# Mutating a nanobody against a Streptobacillus moniliformis helix-turn-helix protein

The target is a helix-turn-helix domain protein from Streptobacillus moniliformis.

Target sequence: MKKSSNFKFRLKEALKIKNISQRMLALQTNLAPATIANYLNGRNSAKYENIEKISKVLNVDPQWLDGYDVPFSNLYANYSFTAEEKKYLDNWLNTNQLYFDSLNITSIDKENLKQAMIESFIRSLKNKDK

Starting nanobody, numbered sequentially along the chain: QVQLVESGGGLVQAGGSLRLSCAASGRTFSDFLMGWFRQAPGKEREIVGAIDGDNGSTYYADSVRGRVTISRDYAQNTVYLQMNSLKPEDTAVYYCAALDENSEGGGLDASGYDYWGQGTQVTVSS

A model of the two together, with the target as the first chain:
Amino acid sequence: MKKSSNFKFRLKEALKIKNISQRMLALQTNLAPATIANYLNGRNSAKYENIEKISKVLNVDPQWLDGYDVPFSNLYANYSFTAEEKKYLDNWLNTNQLYFDSLNITSIDKENLKQAMIESFIRSLKNKDK
Amino acid sequence: QVQLVESGGGLVQAGGSLRLSCAASGRTFSDFLMGWFRQAPGKEREIVGAIDGDNGSTYYADSVRGRVTISRDYAQNTVYLQMNSLKPEDTAVYYCAALDENSEGGGLDASGYDYWGQGTQVTVSS
């Protein structure tokens, strides 16, 4: 499994996307505020146990959070879109929805594909200067 | 010196709505993670939700999720708890609490919070 990032960078990214503060993350994970701060500064590596706790609170894949190139499960469910971004995303999804309907696949598989497409769309937005 | 004063409690019929206020003085609430707790008769004090005073991120306990909203008013240095679709099980004394960023505590339980209000009674009749 390919790794293109690390926990420190992914944690910073996830907090920004989810609009969750360090203090709120510490509260919800029941981890000391200093522990979260040290993860963000790179002073400490995180045990898998804590990566898993943090990933559950942030609703992201724990392997993604650890820097691996895997899908961002539910990462973008809480992404705040502008009205213009929502309009573009809705049009893009509608165009591809007709294609997925023609494939005659299960509702769960359609939802997984939608999440992957939303993830790709958000990644494209992040690569443009906001 | 930091003081927290809750208000807005009272008697309300089931299905009704109520908004509680927590007025902070001495320091701006943006210095704190602000929590709402409640204590029903014979039970331990439990978290209802919290808001980061600086960036506005929120947390809600599963027992109230979808029925409460926490908001803030910087001009009045006040945090609000809007409660909708109230149930008799919501009957409790509601407390506002503040957690300083330098605190060693700060989980979902009440231990470790630095400042507390006196509480305001909410009673939901069936």
């Amino acid at each position: 499994m390919k790794k293109s990032s690390n926990f420190k960078f992914r944690l910073k990214e996830a907090l920004k996307i989810k609009n969750i503060s360090q203090r709120m993350l510490a509260l919800q994970t029941n981890l000391a505020p200093a522990t979260i701060a040290n993860y963000l500064n790179g002073r400490n590596s995180a045990k898998y146990e804590n990566i898993e706790k943090i990933s559950k609170v942030l609703n992201v894949d724990p392997q993604w959070l650890d820097g691996y190139d895997v899908p961002f499960s539910n990462l973008y469910a809480n992404y705040s879109f502008t009205a213009e971004e929502k309009k573009y995303l809705d049009n893009w999804l509608n165009t591809n929805q007709l294609y997925f309907d023609s494939l005659n696949i299960t509702s769960i598989d359609k939802e997984n594909l939608k999440q992957a497409m939303i993830e790709s769309f958000i990644r494209s937005l992040k690569n443009k200067d906001k | 010196q930091v003081q927290l004063v809750e208000s807005g409690g009272g008697l309300v019929q089931a299905g009704g709505s109520l908004r509680l206020s927590c007025a902070a003085s001495g320091r701006t609430f943006s210095d704190f993670l602000m929590g709402w707790f409640r204590q029903a008769p014979g039970k331990e004090r439990e978290i209802v939700g919290a808001i980061d005073g600086d960036n506005g991120s929120t947390y809600y306990a599963d027992s109230v999720r979808g029925r409460v909203t926490i908001s803030r008013d910087y001009a009045q240095n006040t945090v609000y708890l809007q409660m909708n679709s109230l149930k008799p099980e919501d009957t409790a004394v509601y407390y506002c609490a503040a957690l300083d960023e330098n605190s060693e505590g700060g989980g979902l339980d009440a231990s470790g919070y630095d400042y507390w209000g006196q509480g305001t009674q909410v009673t939901v009749s069936s």

All structures were predicted, and each effect came from comparing computed interfaces rather than from measurement.

## Round 1: Thr58Val

With Thr58Val in CDR2, the complex was predicted to form about as readily as with the parent, the best design so far. Valine replaced a hydroxyl with a methyl group, but neither nanobody could be placed reliably on the target, leaving no contacts to interpret. The mutation was dropped.

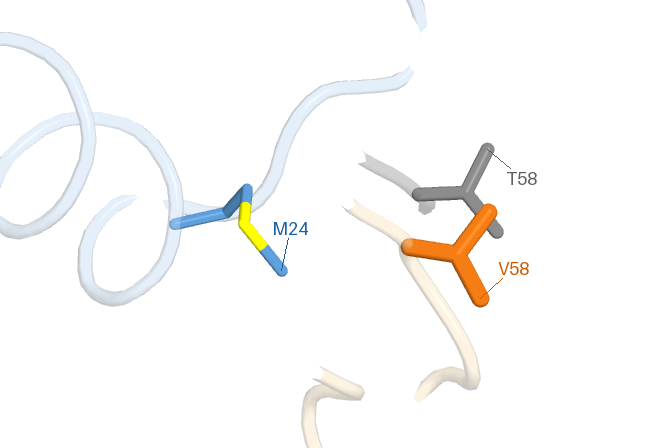
Thr58Val with target Met24, showing the old side chain in gray, the new one in orange and the target in blue. Here and below, any dashes link polar atoms that lie close in one sampled model; a bond that most other predictions lack is treated as absent in the text.

## Round 2: Phe32Leu and Asp54Glu

The complex bearing Phe32Leu in CDR1 and Asp54Glu in CDR2 was likely no different in predicted strength from the parent's. One mutation removed an aromatic ring and the other lengthened an acid, yet the binding position remained uncertain. Neither was kept.

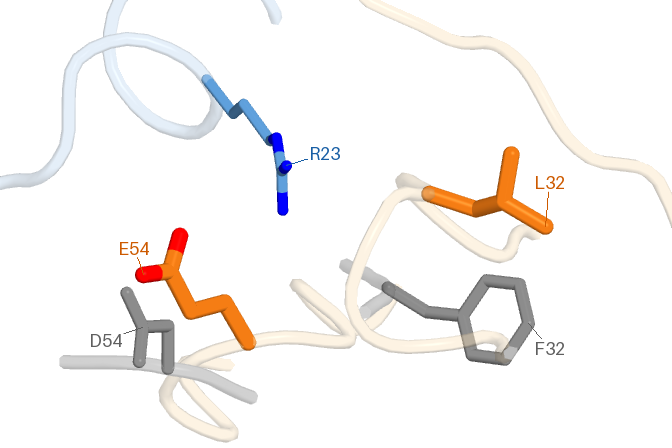
Phe32Leu and Asp54Glu with target Arg23.

## Round 3: Ser30Asn

Ser30Asn, in CDR1, neither raised nor lowered the predicted affinity appreciably. Exchanging a hydroxyl for an amide still gave no dependable placement, so the starting design remained the parent.

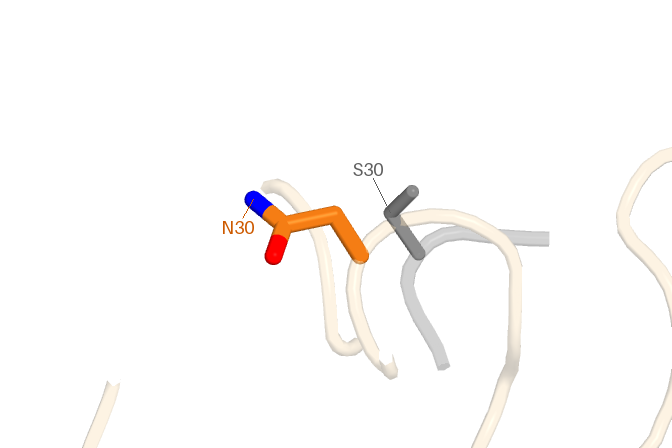
Ser30Asn, with no target residue near enough to be drawn.

## Round 4: Gly105Ile

The nanobody bearing Gly105Ile in CDR3 was predicted to engage the target more tightly than the parent did. A credible binding position emerged, with Ile105 grazing target Ala32 and Pro33. So little contact hardly explained the gain. Because isoleucine allows fewer backbone shapes than glycine, it may have steadied the loop. The mutation was carried forward.

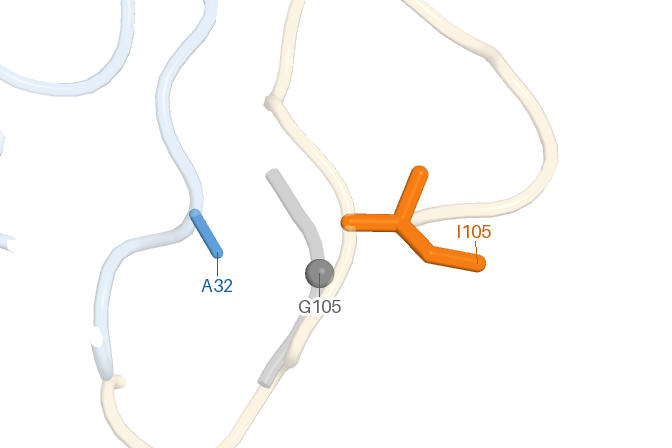
Gly105Ile with target Ala32, the earlier binder overlaid on the variant's pose.

## Round 5: Thr58Ser

The Thr58Ser mutant was expected to bind less avidly than the parent. Thr58 in CDR2 had only brushed target Met24, but without its methyl group the nanobody's placement became uncertain again. That faint contact offered little explanation, and the mutant was set aside.

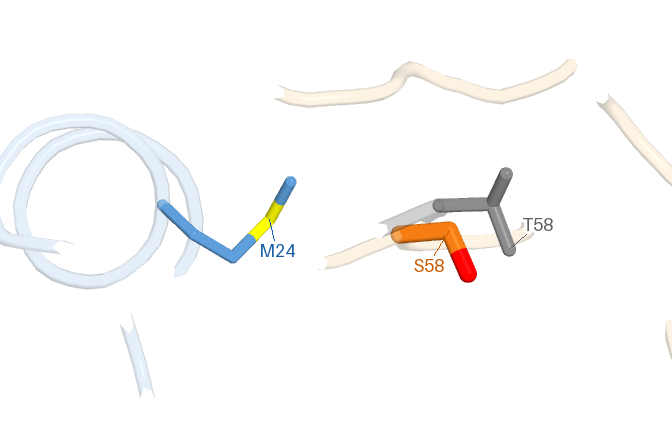
Thr58Ser with target Met24.

## Round 6: Thr58Ser and Gly106Ser

Thr58Ser, paired with Gly106Ser in CDR3, tightened the nanobody's predicted hold. Gly106 had lain loosely beside target Asn30, Leu31 and Ala32, whereas Ser106 nestled against Asn30 and hydrogen-bonded to it. Ser58 made only glancing contact with target Met24 and Gln28. Elsewhere, binder Asn55 met target Ser21, and binder Glu101 met target Arg23.

Since Thr58Ser alone had fared worse on the same parent, the rescue pointed to Ser106, whose small hydroxyl seemed well matched to the target's amide. Both mutations were kept.

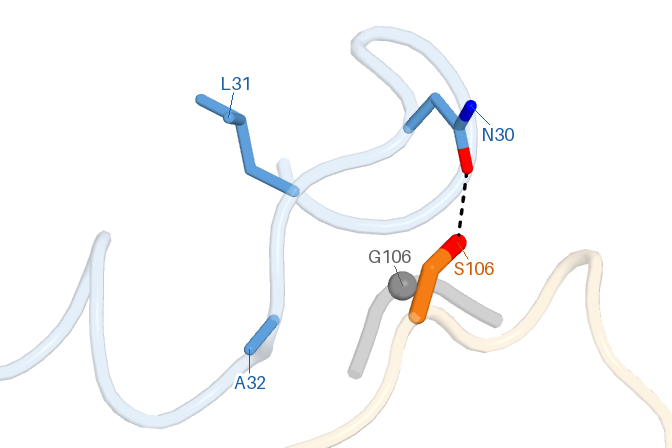
Gly106Ser with target Asn30, Leu31 and Ala32.

## Round 7: Tyr59His

When the nanobody underwent Tyr59His in CDR2, its complex was predicted to form less readily. Both rings rested against target Met24 and Leu27, so no partner was lost. The smaller, more polar histidine probably covered these hydrophobic helix residues less well. Tyr59 stayed.

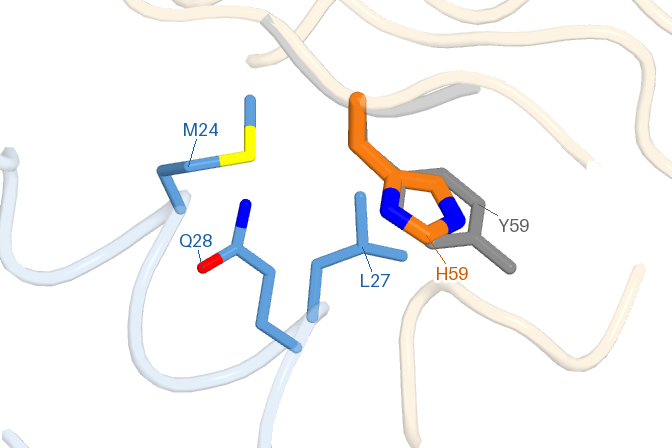
Tyr59His with target Met24, Leu27 and Gln28.

## Round 8: Ser57Tyr

The modelled complex with Ser57Tyr in CDR2 was likely looser than the parent's. Ser57 had leaned on target Met24, and tyrosine additionally reached target Ile20 and Ser107. However, binder Asp52 and Asn55 lost their packing against target Ser21, as did binder Glu101 against target Arg23. The bulky ring seemed to win local contact at the expense of the wider fit, and it was not kept.

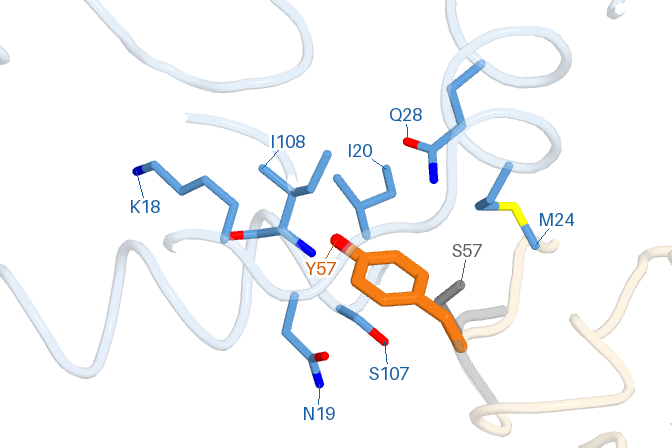
Ser57Tyr with target residues including Ile20, Met24 and Ser107, the earlier binder overlaid on the variant's pose.

## Round 9: Ser57Asn

Ser57Asn raised the predicted affinity relative to the parent. Asn57 preserved the contact with target Met24 and added hydrogen bonds to the backbone of target Asn19 and Ser21. Binder Asp52 and Asn55 again lost their packing against Ser21, so that loss alone was unlikely to explain the tyrosine result. An amide can both donate and accept hydrogen bonds, which probably suited this target loop's backbone. Asn57 joined the parent.

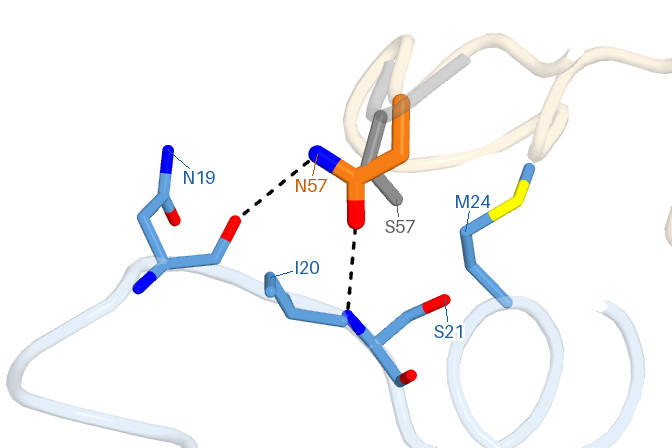
Ser57Asn with target Asn19, Ile20, Ser21 and Met24.

## Round 10: Gly53Glu and Leu108Ile

The nanobody bearing Gly53Glu in CDR2 and Leu108Ile in CDR3 was predicted to engage the target far less tightly than the parent did. Glu53, like glycine, merely skimmed target Arg23, forming no salt bridge despite its charge. Ile108 retained leucine's contacts with target Leu27 and Asn30.

The larger changes lay elsewhere. Target Arg23 lost its salt bridge with binder Asp52 and its hydrogen bond to the backbone of binder Asp31. Target Met24 gained contact with Asp52 but lost binder Tyr59. Disruption around Arg23 plausibly drove the decline, though neither mutation could be singled out. Both were discarded.

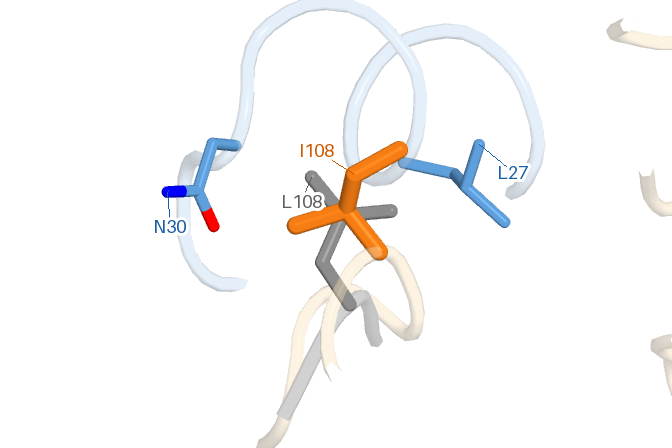
Leu108Ile with target Leu27 and Asn30.

## Round 11: Gly53Arg

The Gly53Arg mutant was expected to bind far less avidly than the parent. Gly53 had sat at the edge of target Arg23, and the mutant could no longer be placed reliably. Charge repulsion was possible, but the variant carrying glutamate here had also fared badly. A need for glycine's small size or backbone freedom would fit both results, so far as the earlier double mutant could be read. Gly53 stayed.

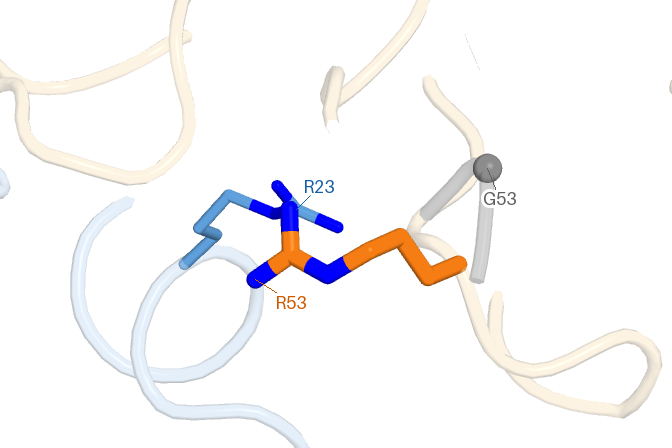
Gly53Arg with target Arg23, the variant overlaid on the parent's pose.

## Round 12: Ser106Asn

Ser106Asn made the predicted hold much looser. Serine's hydrogen bond and close fit with target Asn30 gave way to faint contacts with target Ala26, Leu27, Asn30, Leu31 and Pro33. Binder Ser103 also lost its packing against Pro33 and its backbone hydrogen bond with target Ala34, while binder Tyr59 left target Met24. Asparagine, although polar, was probably too large here and displaced CDR3. Ser106 was retained.

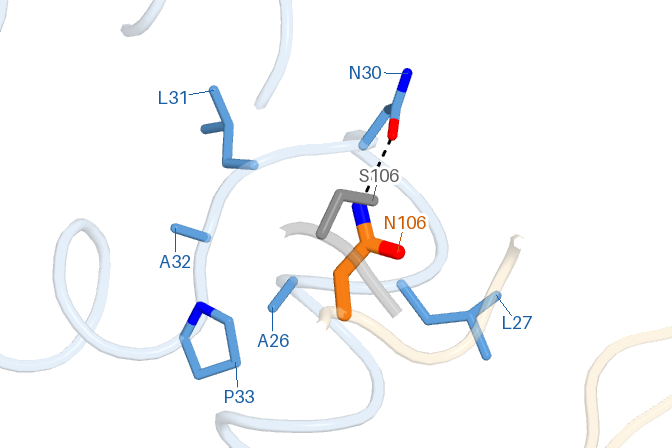
Ser106Asn with target residues including Leu27, Asn30 and Pro33.

## Round 13: Asn57Gln

With Asn57Gln, the complex was predicted to form more readily. Gln57 maintained the hydrogen bonds to the backbone of target Asn19 and Ser21 and the contact with Met24, while also reaching target Ile20. Target Arg23 gained a hydrogen bond to the backbone of binder Phe32 and packing from binder Asp52, but lost touch with binder Leu33. The extra methylene may have let the amide reach its partners while CDR2 settled more comfortably. Gln57 was carried forward.

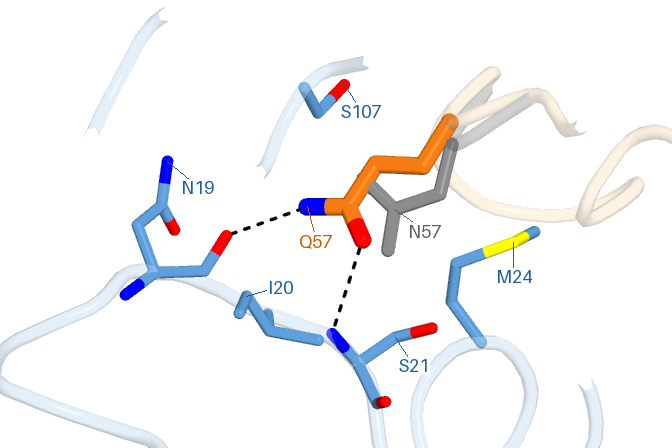
Asn57Gln with target residues including Asn19, Ile20, Ser21 and Met24, the earlier binder overlaid on the variant's pose.

## Round 14: Ser103Phe

The modelled complex bearing Ser103Phe in CDR3 was likely far looser than the parent's. Phe103 kept serine's contact with target Pro33 and its backbone-to-backbone hydrogen bond with target Ala34, and added packing against Ala34. However, binder Leu99 came away from Pro33. The ring may have crowded the loop, though the contacts did not fully account for so large a decline. Ser103 stayed.

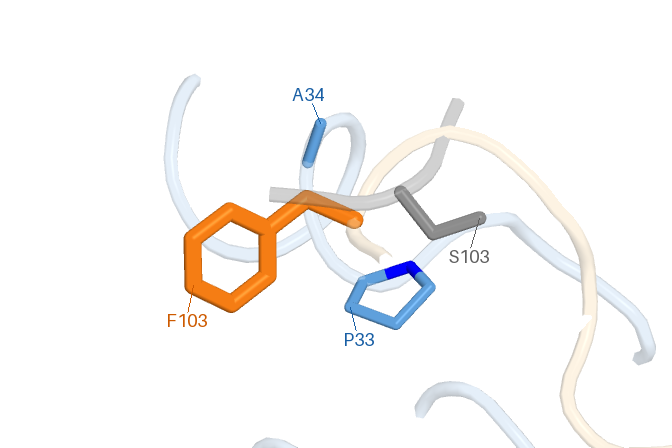
Ser103Phe with target Pro33 and Ala34.

## Round 15: Glu101Asp

Glu101Asp, in CDR3, raised the predicted affinity. Both acids formed a salt bridge with target Arg23, and with aspartate, binder Leu33 regained its contact with that arginine. The shorter side chain may have held Arg23 in a better position while giving up less flexibility on binding. The mutation was kept.

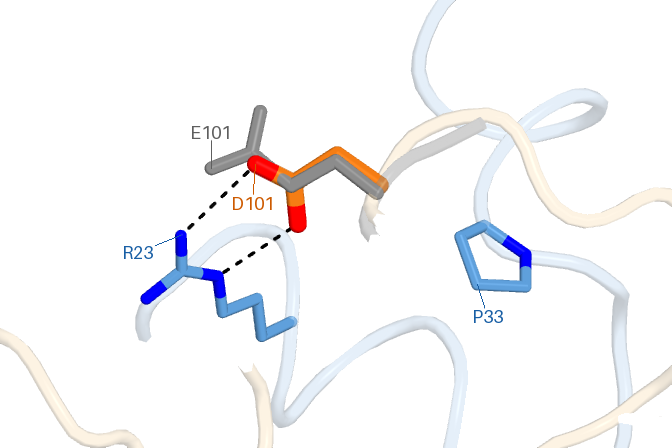
Glu101Asp with target Arg23 and Pro33.

## The final design

The best design combined Ser57Gln, Thr58Ser, Glu101Asp, Gly105Ile and Gly106Ser. It was predicted to bind far better than the starting nanobody, through a confidently modelled interface.

Final sequence: QVQLVESGGGLVQAGGSLRLSCAASGRTFSDFLMGWFRQAPGKEREIVGAIDGDNGQSYYADSVRGRVTISRDYAQNTVYLQMNSLKPEDTAVYYCAALDDNSEISGLDASGYDYWGQGTQVTVSS

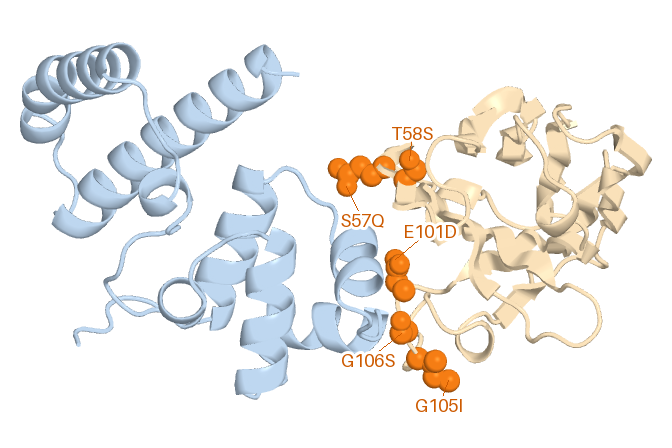
The whole final complex, with the target in pale blue, the binder in pale orange and side chains that differ from the start as orange spheres.

## What the predictions favored

The modelled interface centered on target Arg23, which formed salt bridges with binder Asp52 and Asp101 and hydrogen bonds with the backbone of binder Ser30, Asp31 and Phe32. At position 101, the shorter acid was preferred. Beside this polar cluster, binder Leu33, Tyr59 and Leu108 covered target Leu27 with hydrophobic side chains.

The target's loop residues favored polar partners of suitable length. Binder position 57 did best with an amide, especially glutamine, reaching the backbone of target Asn19 and Ser21 while lying against Met24. Position 106 favored a small hydroxyl facing target Asn30. Around target Pro33 and Ala34, the predictions supported a compact Ser103 alongside Leu99, with isoleucine rather than glycine at 105.

The predictions argued against large rings at binder positions 57 and 103, histidine at 59, asparagine at 106, and arginine or possibly glutamate in place of Gly53. Touching more target residues was no advantage when the new side chain cost established contacts elsewhere.